# Mutations in a nanobody modelled against an HPt domain-containing protein

The target was an HPt domain-containing protein from Bdellovibrionota, and the sequence used may represent a single domain of it. The site lay on its helices, which presented a mixture of hydrophobic, polar and charged side chains. The binder was a 116-residue nanobody (VHH).

Target sequence: MLILIFTRSTPISSLKNIPEELLPLIPGYLENRSKELLELRSLVSSNDLEGIKKIGHKLAGNAGSYGLPELGAIGAKLEESVIMDNINSLLNEYESLLKNYQEDISKL

Starting nanobody: QVQLVESGGGLVQPRGSLRLSCAASGFPIGDFDMSWYRQAPGKEREMVSTISDDGTTTNYSDSVKGRFTISRDNAKNTVYLHMNSLKPEDTAVYYCNAGGSGGLPWGQGTQVTVSS

Co-folded model of the target and the binder:
Amino acid sequence: MLILIFTRSTPISSLKNIPEELLPLIPGYLENRSKELLELRSLVSSNDLEGIKKIGHKLAGNAGSYGLPELGAIGAKLEESVIMDNINSLLNEYESLLKNYQEDISKL
Amino acid sequence: QVQLVESGGGLVQPRGSLRLSCAASGFPIGDFDMSWYRQAPGKEREMVSTISDDGTTTNYSDSVKGRFTISRDNAKNTVYLHMNSLKPEDTAVYYCNAGGSGGLPWGQGTQVTVSS
Repeated sequence: MLILIFTRSTPISSLKNIPEELLPLIPGYLENRSKELLELRSLVSSNDLEGIKKIGHKLAGNAGSYGLPELGAIGAKLEESVIMDNINSLLNEYESLLKNYQEDISKL
Repeated sequence: QVQLVESGGGLVQPRGSLRLSCAASGFPIGDFDMSWYRQAPGKEREMVSTISDDGTTTNYSDSVKGRFTISRDNAKNTVYLHMNSLKPEDTAVYYCNAGGSGGLPWGQGTQVTVSS
């Protein structure tokens, strides 16, 4: 029997690696990342690879400091990407990550 | 250690000017919207002004609009509040904090007193 039961509500808290003193900053940090996601989607629509690379570089450089390394990994991939379909897939991952972080914060 | 230190307050005559500074340490302000608040005696702390992380969008309460200017220098990790045309009702302790939904421990604030 292969059925593995993982409780959906058992939190794998994406926030548990955040240094305690930085935790109050995380909601504001995530709000600005949500604004940047909207900006990134606009840059895709205008085919602005340099703008996408610039935001990717910034994200790759700062997310780890807040204990959000998966977000930083998306930034690094955006920085390297030149194909818009690949970039759109990364933005969908970015959106999903932000939803999960924001959900975990709301449980605090 | 995350810390915010406000300075630049003082006693000033009506219609005078002051420049407040908020020096942040332990985090780079460039990743956050920043805000100024004030608290007059016996009153609740109220928002005065906000500035976006890249400095391109600012908002002001109606009571200070046209008289106060918020600015930031991310390289110095500092936010400023330039206050002009000061009135006795501007008398308060002024505080900065990171904007948005997150809050940091409040600093000591800086007292602004406008003589009447």

All structures and binding outcomes were computational estimates, and none was measured. Residues are numbered sequentially along each chain, not by an antibody scheme. Each variant was made from, and compared with, the best design so far, called the incumbent. The first incumbent, the starting nanobody, could not be placed reliably on the target.

## CDR3 and position 32 of CDR1

The CDR3 mutation G100I left predicted binding essentially unchanged. It replaced a flexible glycine with a branched hydrophobic residue, but the nanobody's placement was uncertain both before and after, so no contacts could be assigned. The starting design remained the incumbent.

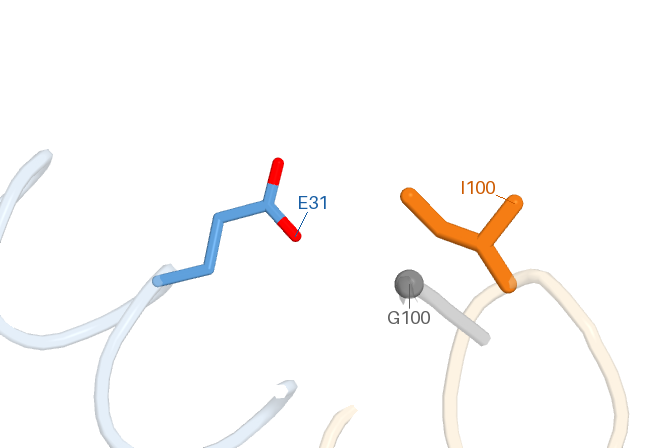
G100I is shown near target Glu31, with the old residue in gray, the new side chain in orange and the target residue in blue. In every panel, a dashed line is a polar contact in that particular model; only those that persist from model to model count as bonds in the text.

In CDR1, F32Y was predicted to weaken binding and was not kept. Tyrosine preserved the aromatic ring and added a hydroxyl, a group that is costly to bury without a hydrogen-bond partner. Neither complex was modelled reliably enough to show whether that was the cause.

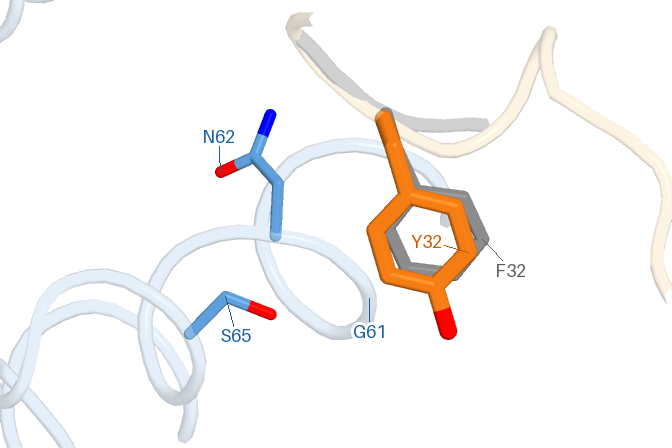
F32Y is shown with target Gly61, Asn62 and Ser65, with the old binder laid onto the new pose.

Predicted affinity also decreased with F32E, which exchanged the same ring for a negatively charged side chain. Again there was no dependable binding geometry to interpret. Both replacements were more polar than phenylalanine, which tentatively suggested a nonpolar role for the position, and Phe32 stayed.

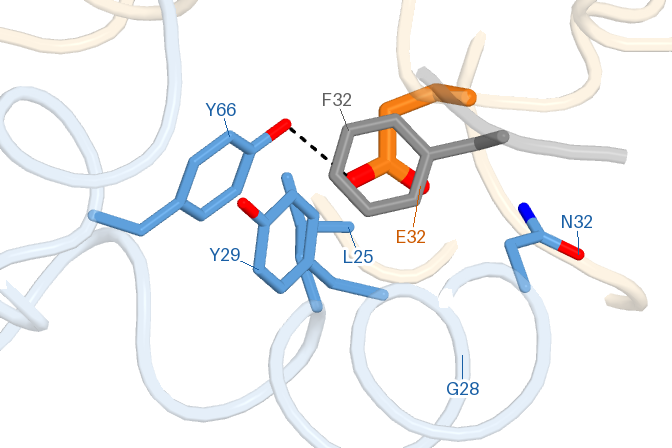
F32E is shown among target Leu25, Gly28, Tyr29, Asn32 and Tyr66.

S101A, in CDR3, was predicted to strengthen binding, and this variant became the incumbent. The nanobody now adopted a defined position, although Ala101 itself made no consistent contact with the target. Removing the serine hydroxyl may have changed the loop's preferred shape, but direct contacts did not explain the gain.

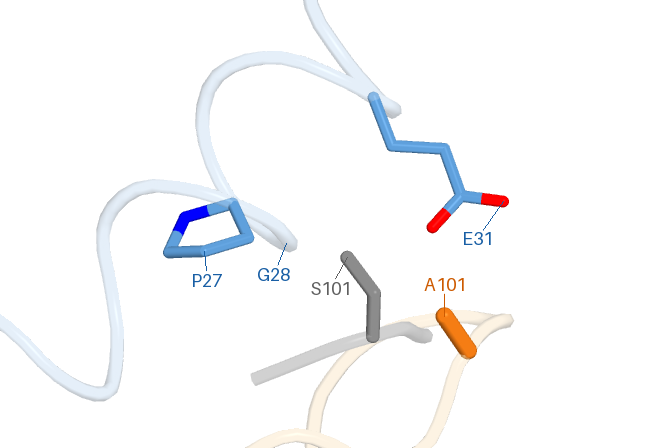
S101A is shown with target Pro27, Gly28 and Glu31.

## The CDR1 and CDR2 surface

On the S101A background, the CDR1 mutation F27V greatly reduced predicted binding and was discarded. Nanobody Phe27 had rested against target Leu25, whereas with valine the complex lost its defined arrangement. Valine is also hydrophobic but much shorter, so the reach and broad surface of the ring were probably what mattered.

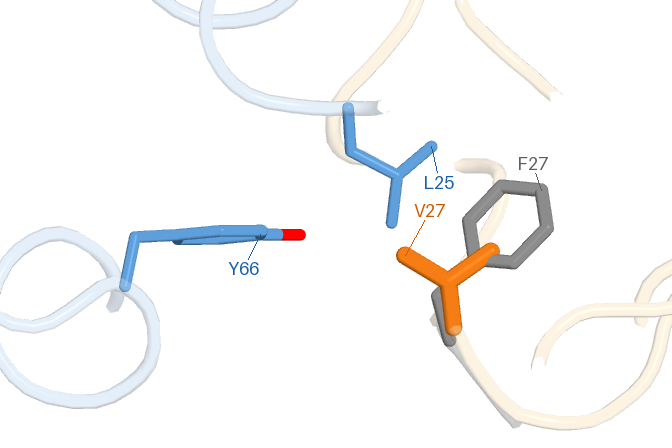
F27V is shown with target Leu25 and Tyr66, with the variant laid onto the earlier design's pose.

G30P was predicted to be harmful, so the incumbent kept its glycine. Both residues at this CDR1 position only grazed target Lys58, leaving no contact change to account for the result. Proline restricts the backbone far more than glycine does and may have disfavored a useful loop conformation.

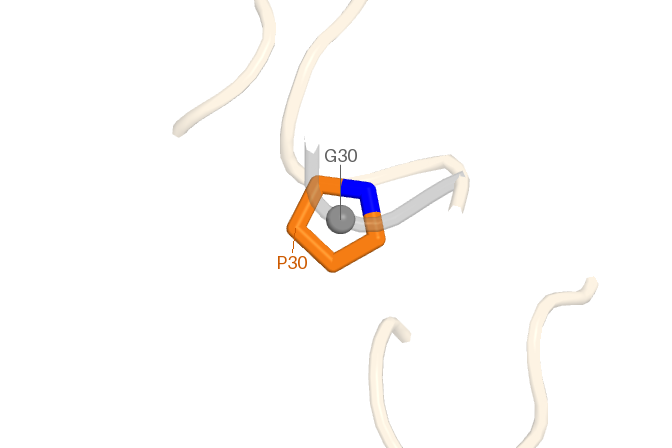
G30P is shown with no target residue close enough to be drawn.

At the next position, D31Y lowered predicted affinity and was not retained. Nanobody Asp31 had packed against target Tyr29, Asn62 and Tyr66, hydrogen-bonded to the latter two, and formed a backbone hydrogen bond with target Arg33. Tyrosine kept the packing but none of these bonds. Elsewhere, nanobody Phe32 lost its contact with target Gly28, and nanobody Asp53 was no longer near the like charge of target Glu36. Any relief of that repulsion apparently failed to offset the lost hydrogen bonds.

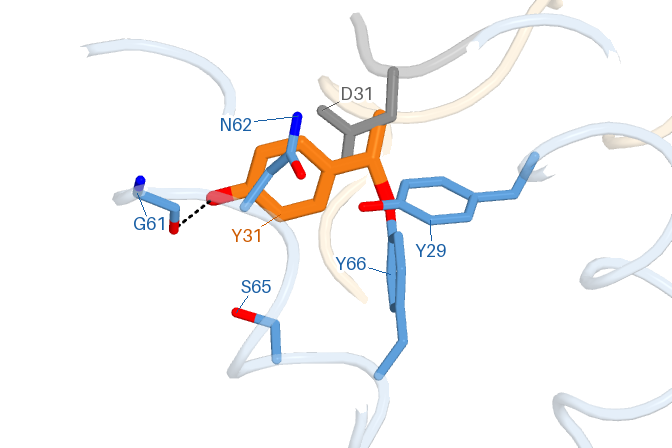
D31Y is shown with target Tyr29, Gly61, Asn62, Ser65 and Tyr66.

The charge reversal D53R in CDR2 was predicted to weaken binding severely. Although close to target Glu36, nanobody Asp53 had formed salt bridges with target Arg33 and Lys58. With arginine, no reliable placement remained. A long cationic side chain probably suited those two basic neighbors poorly, despite the nearby glutamate, and the mutation was dropped.

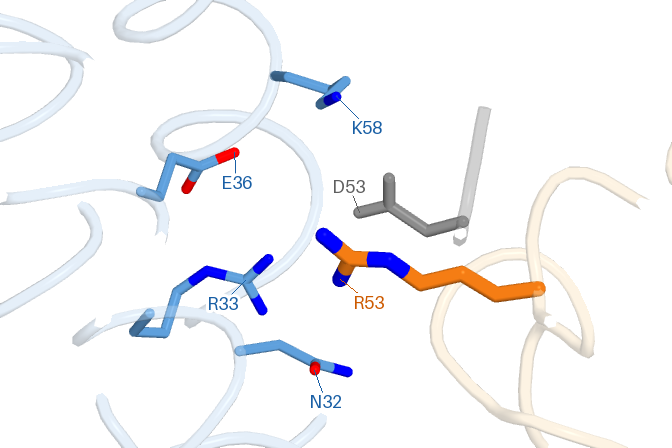
D53R is shown with target Asn32, Arg33, Glu36 and Lys58.

## Loop contacts around target Leu25

Predicted binding improved with L104G in CDR3, making S101A/L104G the incumbent. Nanobody Leu104 had lain against target Leu25, while the glycine only brushed target Pro24. However, the adjacent nanobody Pro105 gained a contact with Leu25. Removing a bulky side chain and freeing the backbone may have let the proline ring settle onto this hydrophobic spot, so that the contact passed to a neighbor.

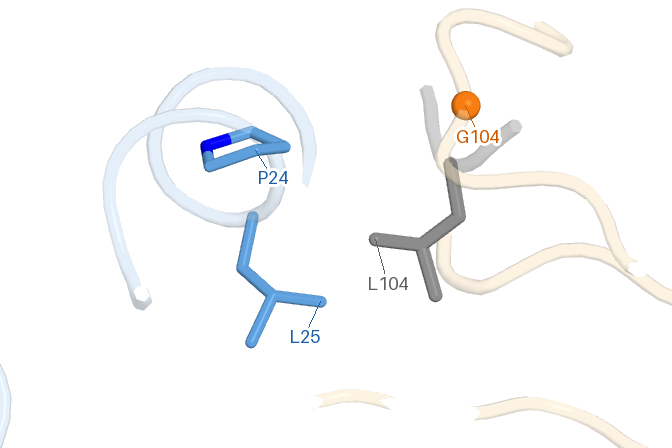
L104G is shown beside target Pro24 and Leu25.

F32Y, tried again on this incumbent, caused a large decrease in predicted affinity and was rejected. Nanobody Phe32 had nestled among target Leu25, Gly28, Tyr29 and Tyr66, but the tyrosine variant could not be positioned with confidence. This largely nonpolar pocket seemed to lack either room or a partner for the hydroxyl, consistent with the earlier results for polar replacements.

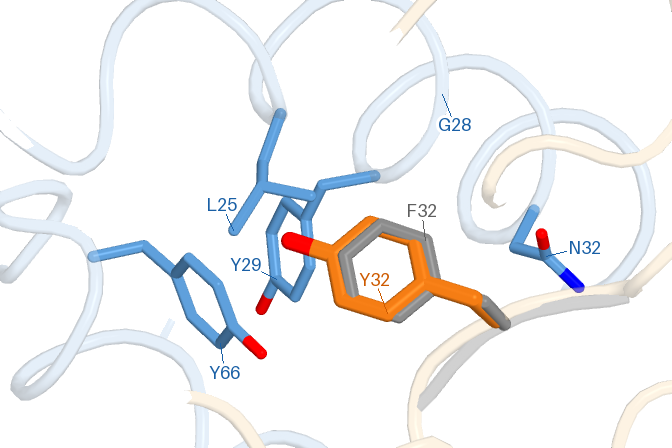
F32Y is shown with target Leu25, Gly28, Tyr29 and Tyr66, with the variant laid onto the earlier design's pose.

## The region of target Asn32 and the interface rim

D53P was predicted to be very harmful and was not carried forward. In this incumbent, the only notable interaction of nanobody Asp53 was its proximity to the like-charged target Glu36. Proline removed that and made just a glancing contact with target Asn32. Meanwhile, nanobody Asp31 lost its backbone hydrogen bond to target Arg33, and nanobody Asp33 stopped packing against target Asn32. The rigid substitution in CDR2 therefore appeared to disturb the seating of CDR1.

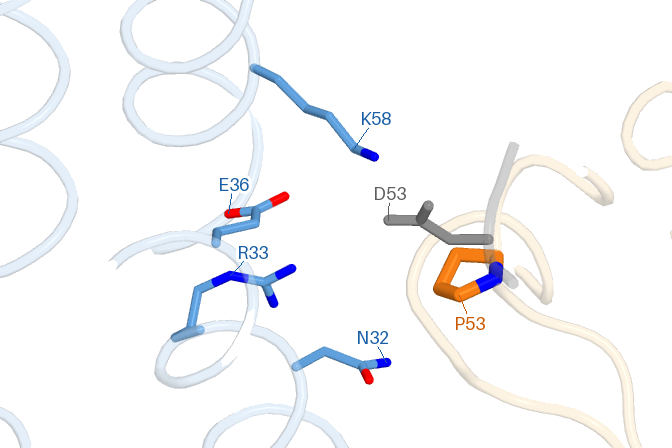
D53P is shown with target Asn32, Arg33, Glu36 and Lys58.

The CDR1 mutation P28A made no appreciable difference to predicted binding, and the incumbent stood. Proline and alanine each made only marginal contact with target Tyr66. The proline ring thus seemed to contribute little at this peripheral position, either through packing or by stiffening the loop.

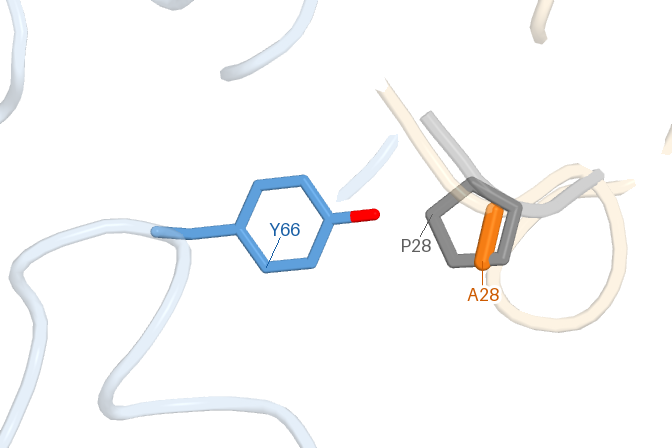
P28A is shown near target Tyr66.

A101V was predicted to be harmless but offered no clear advantage, so Ala101 was retained. The alanine now lay at the edge of contact with target Glu31, and the larger valine packed against that residue. Extra nonpolar contact with a charged side chain was presumably worth little.

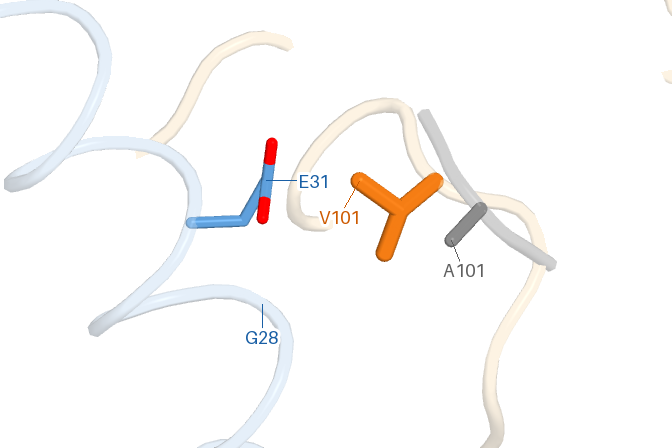
A101V is shown with target Gly28 and Glu31.

With D33Q in CDR1, predicted affinity increased, and D33Q/S101A/L104G became the incumbent. Nanobody Asp33 had formed a salt bridge with target Lys35 and engaged target Asn32 through packing, a side-chain hydrogen bond and a backbone hydrogen bond. Glutamine kept only the backbone bond. In exchange, target Asn32 gained a backbone hydrogen bond with nanobody Asp31, as well as packing and a hydrogen bond with nanobody Asp53. A neutral residue near these two aspartates may have eased charge crowding and let both loops close around the asparagine.

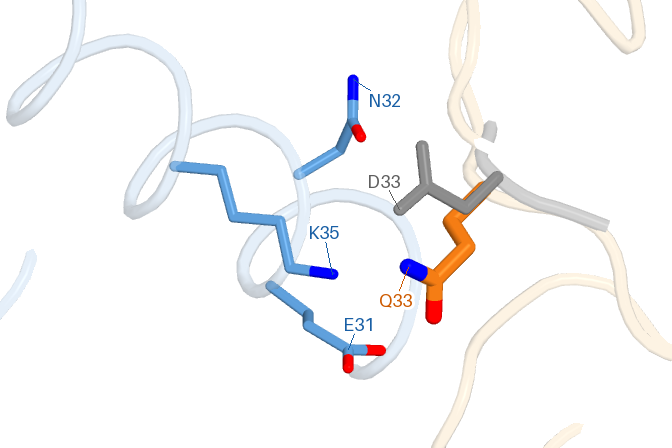
D33Q is shown with target Glu31, Asn32 and Lys35.

## Residues facing target Gly28

F32L sharply reduced predicted binding and was discarded. Whereas nanobody Phe32 had contacted target Leu25, Gly28, Tyr29 and Tyr66, leucine reached only Leu25, and the nanobody shifted. Its framework residue Val2 moved from target Leu25 to Glu21 and Leu22, its Phe27 moved from target Leu25 to Leu22, and its Asp31 lost packing with target Tyr29. Hydrophobicity alone therefore seemed insufficient. Together with the tyrosine and glutamate variants, this pointed to a need for a flat, nonpolar ring.

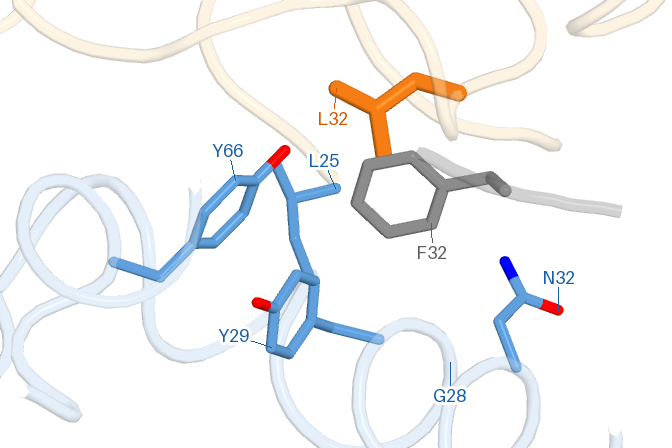
F32L is shown among target Leu25, Gly28, Tyr29, Asn32 and Tyr66.

In CDR3, G99A was predicted to weaken binding, leaving the incumbent in place. Glycine and alanine both skimmed target Gly28 and Glu31, so the contacts offered no explanation. The added methyl group may have crowded the loop or opposed a backbone shape that glycine adopts easily.

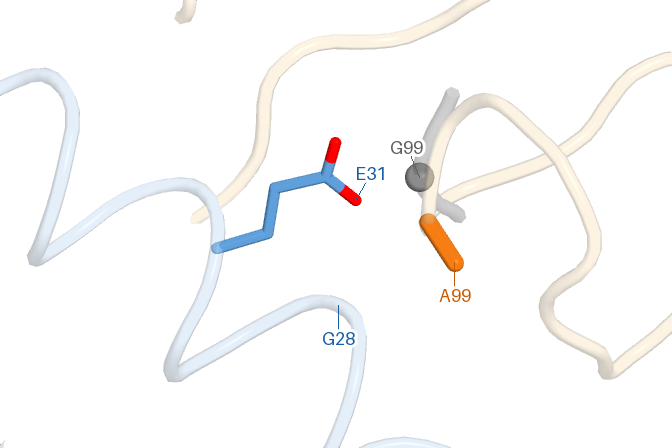
G99A is shown with target Gly28 and Glu31.

## The interface as a whole

The best design overall was D33Q/S101A/L104G. Its predicted binding was far stronger than that of the starting nanobody, and its interface was modelled with confidence.

Final nanobody: QVQLVESGGGLVQPRGSLRLSCAASGFPIGDFQMSWYRQAPGKEREMVSTISDDGTTTNYSDSVKGRFTISRDNAKNTVYLHMNSLKPEDTAVYYCNAGGAGGGPWGQGTQVTVSS

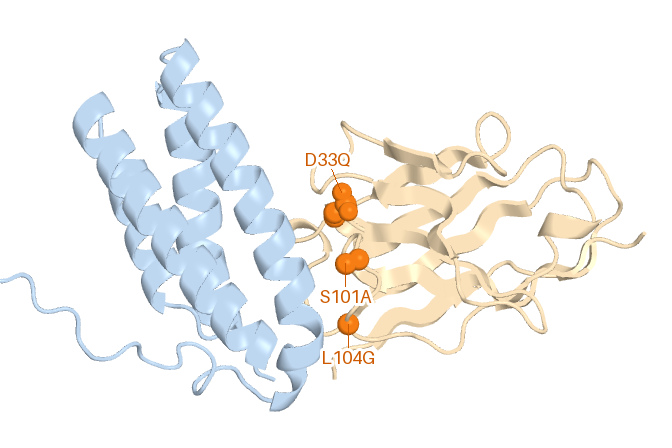
The final complex is shown with the target in pale blue, the nanobody in pale orange and the side chains that differ from the start as orange spheres.

CDR1 carried much of the modelled interface. Nanobody Phe32 filled the pocket formed by target Leu25, Gly28, Tyr29 and Tyr66, while nanobody Val2, Phe27 and Pro105 also gathered around Leu25. Nanobody Asp31 hydrogen-bonded to target Asn62 and Tyr66 and made backbone hydrogen bonds with target Asn32 and Arg33. Nanobody Gln33 and Asp53 also bonded to Asn32, with Asp53 adding a salt bridge to target Lys58. In CDR3, Gly100 formed a backbone hydrogen bond with target Glu31.

Among the residues tried, the predictions favored a binder with phenylalanine at positions 27 and 32 for the hydrophobic patch, and aspartate at 31 and 53 for the adjoining polar and basic residues. Around these they favored neutral glutamine at 33, a small nonpolar residue at 101, and glycine at 30, 99 and 104, probably because these let neighboring residues sit well. They argued against shrinking either phenylalanine, adding polarity at 32, trading the hydrogen bonds at 31 for aromatic bulk, placing arginine or proline at 53, and constraining the loops at 30 or 99.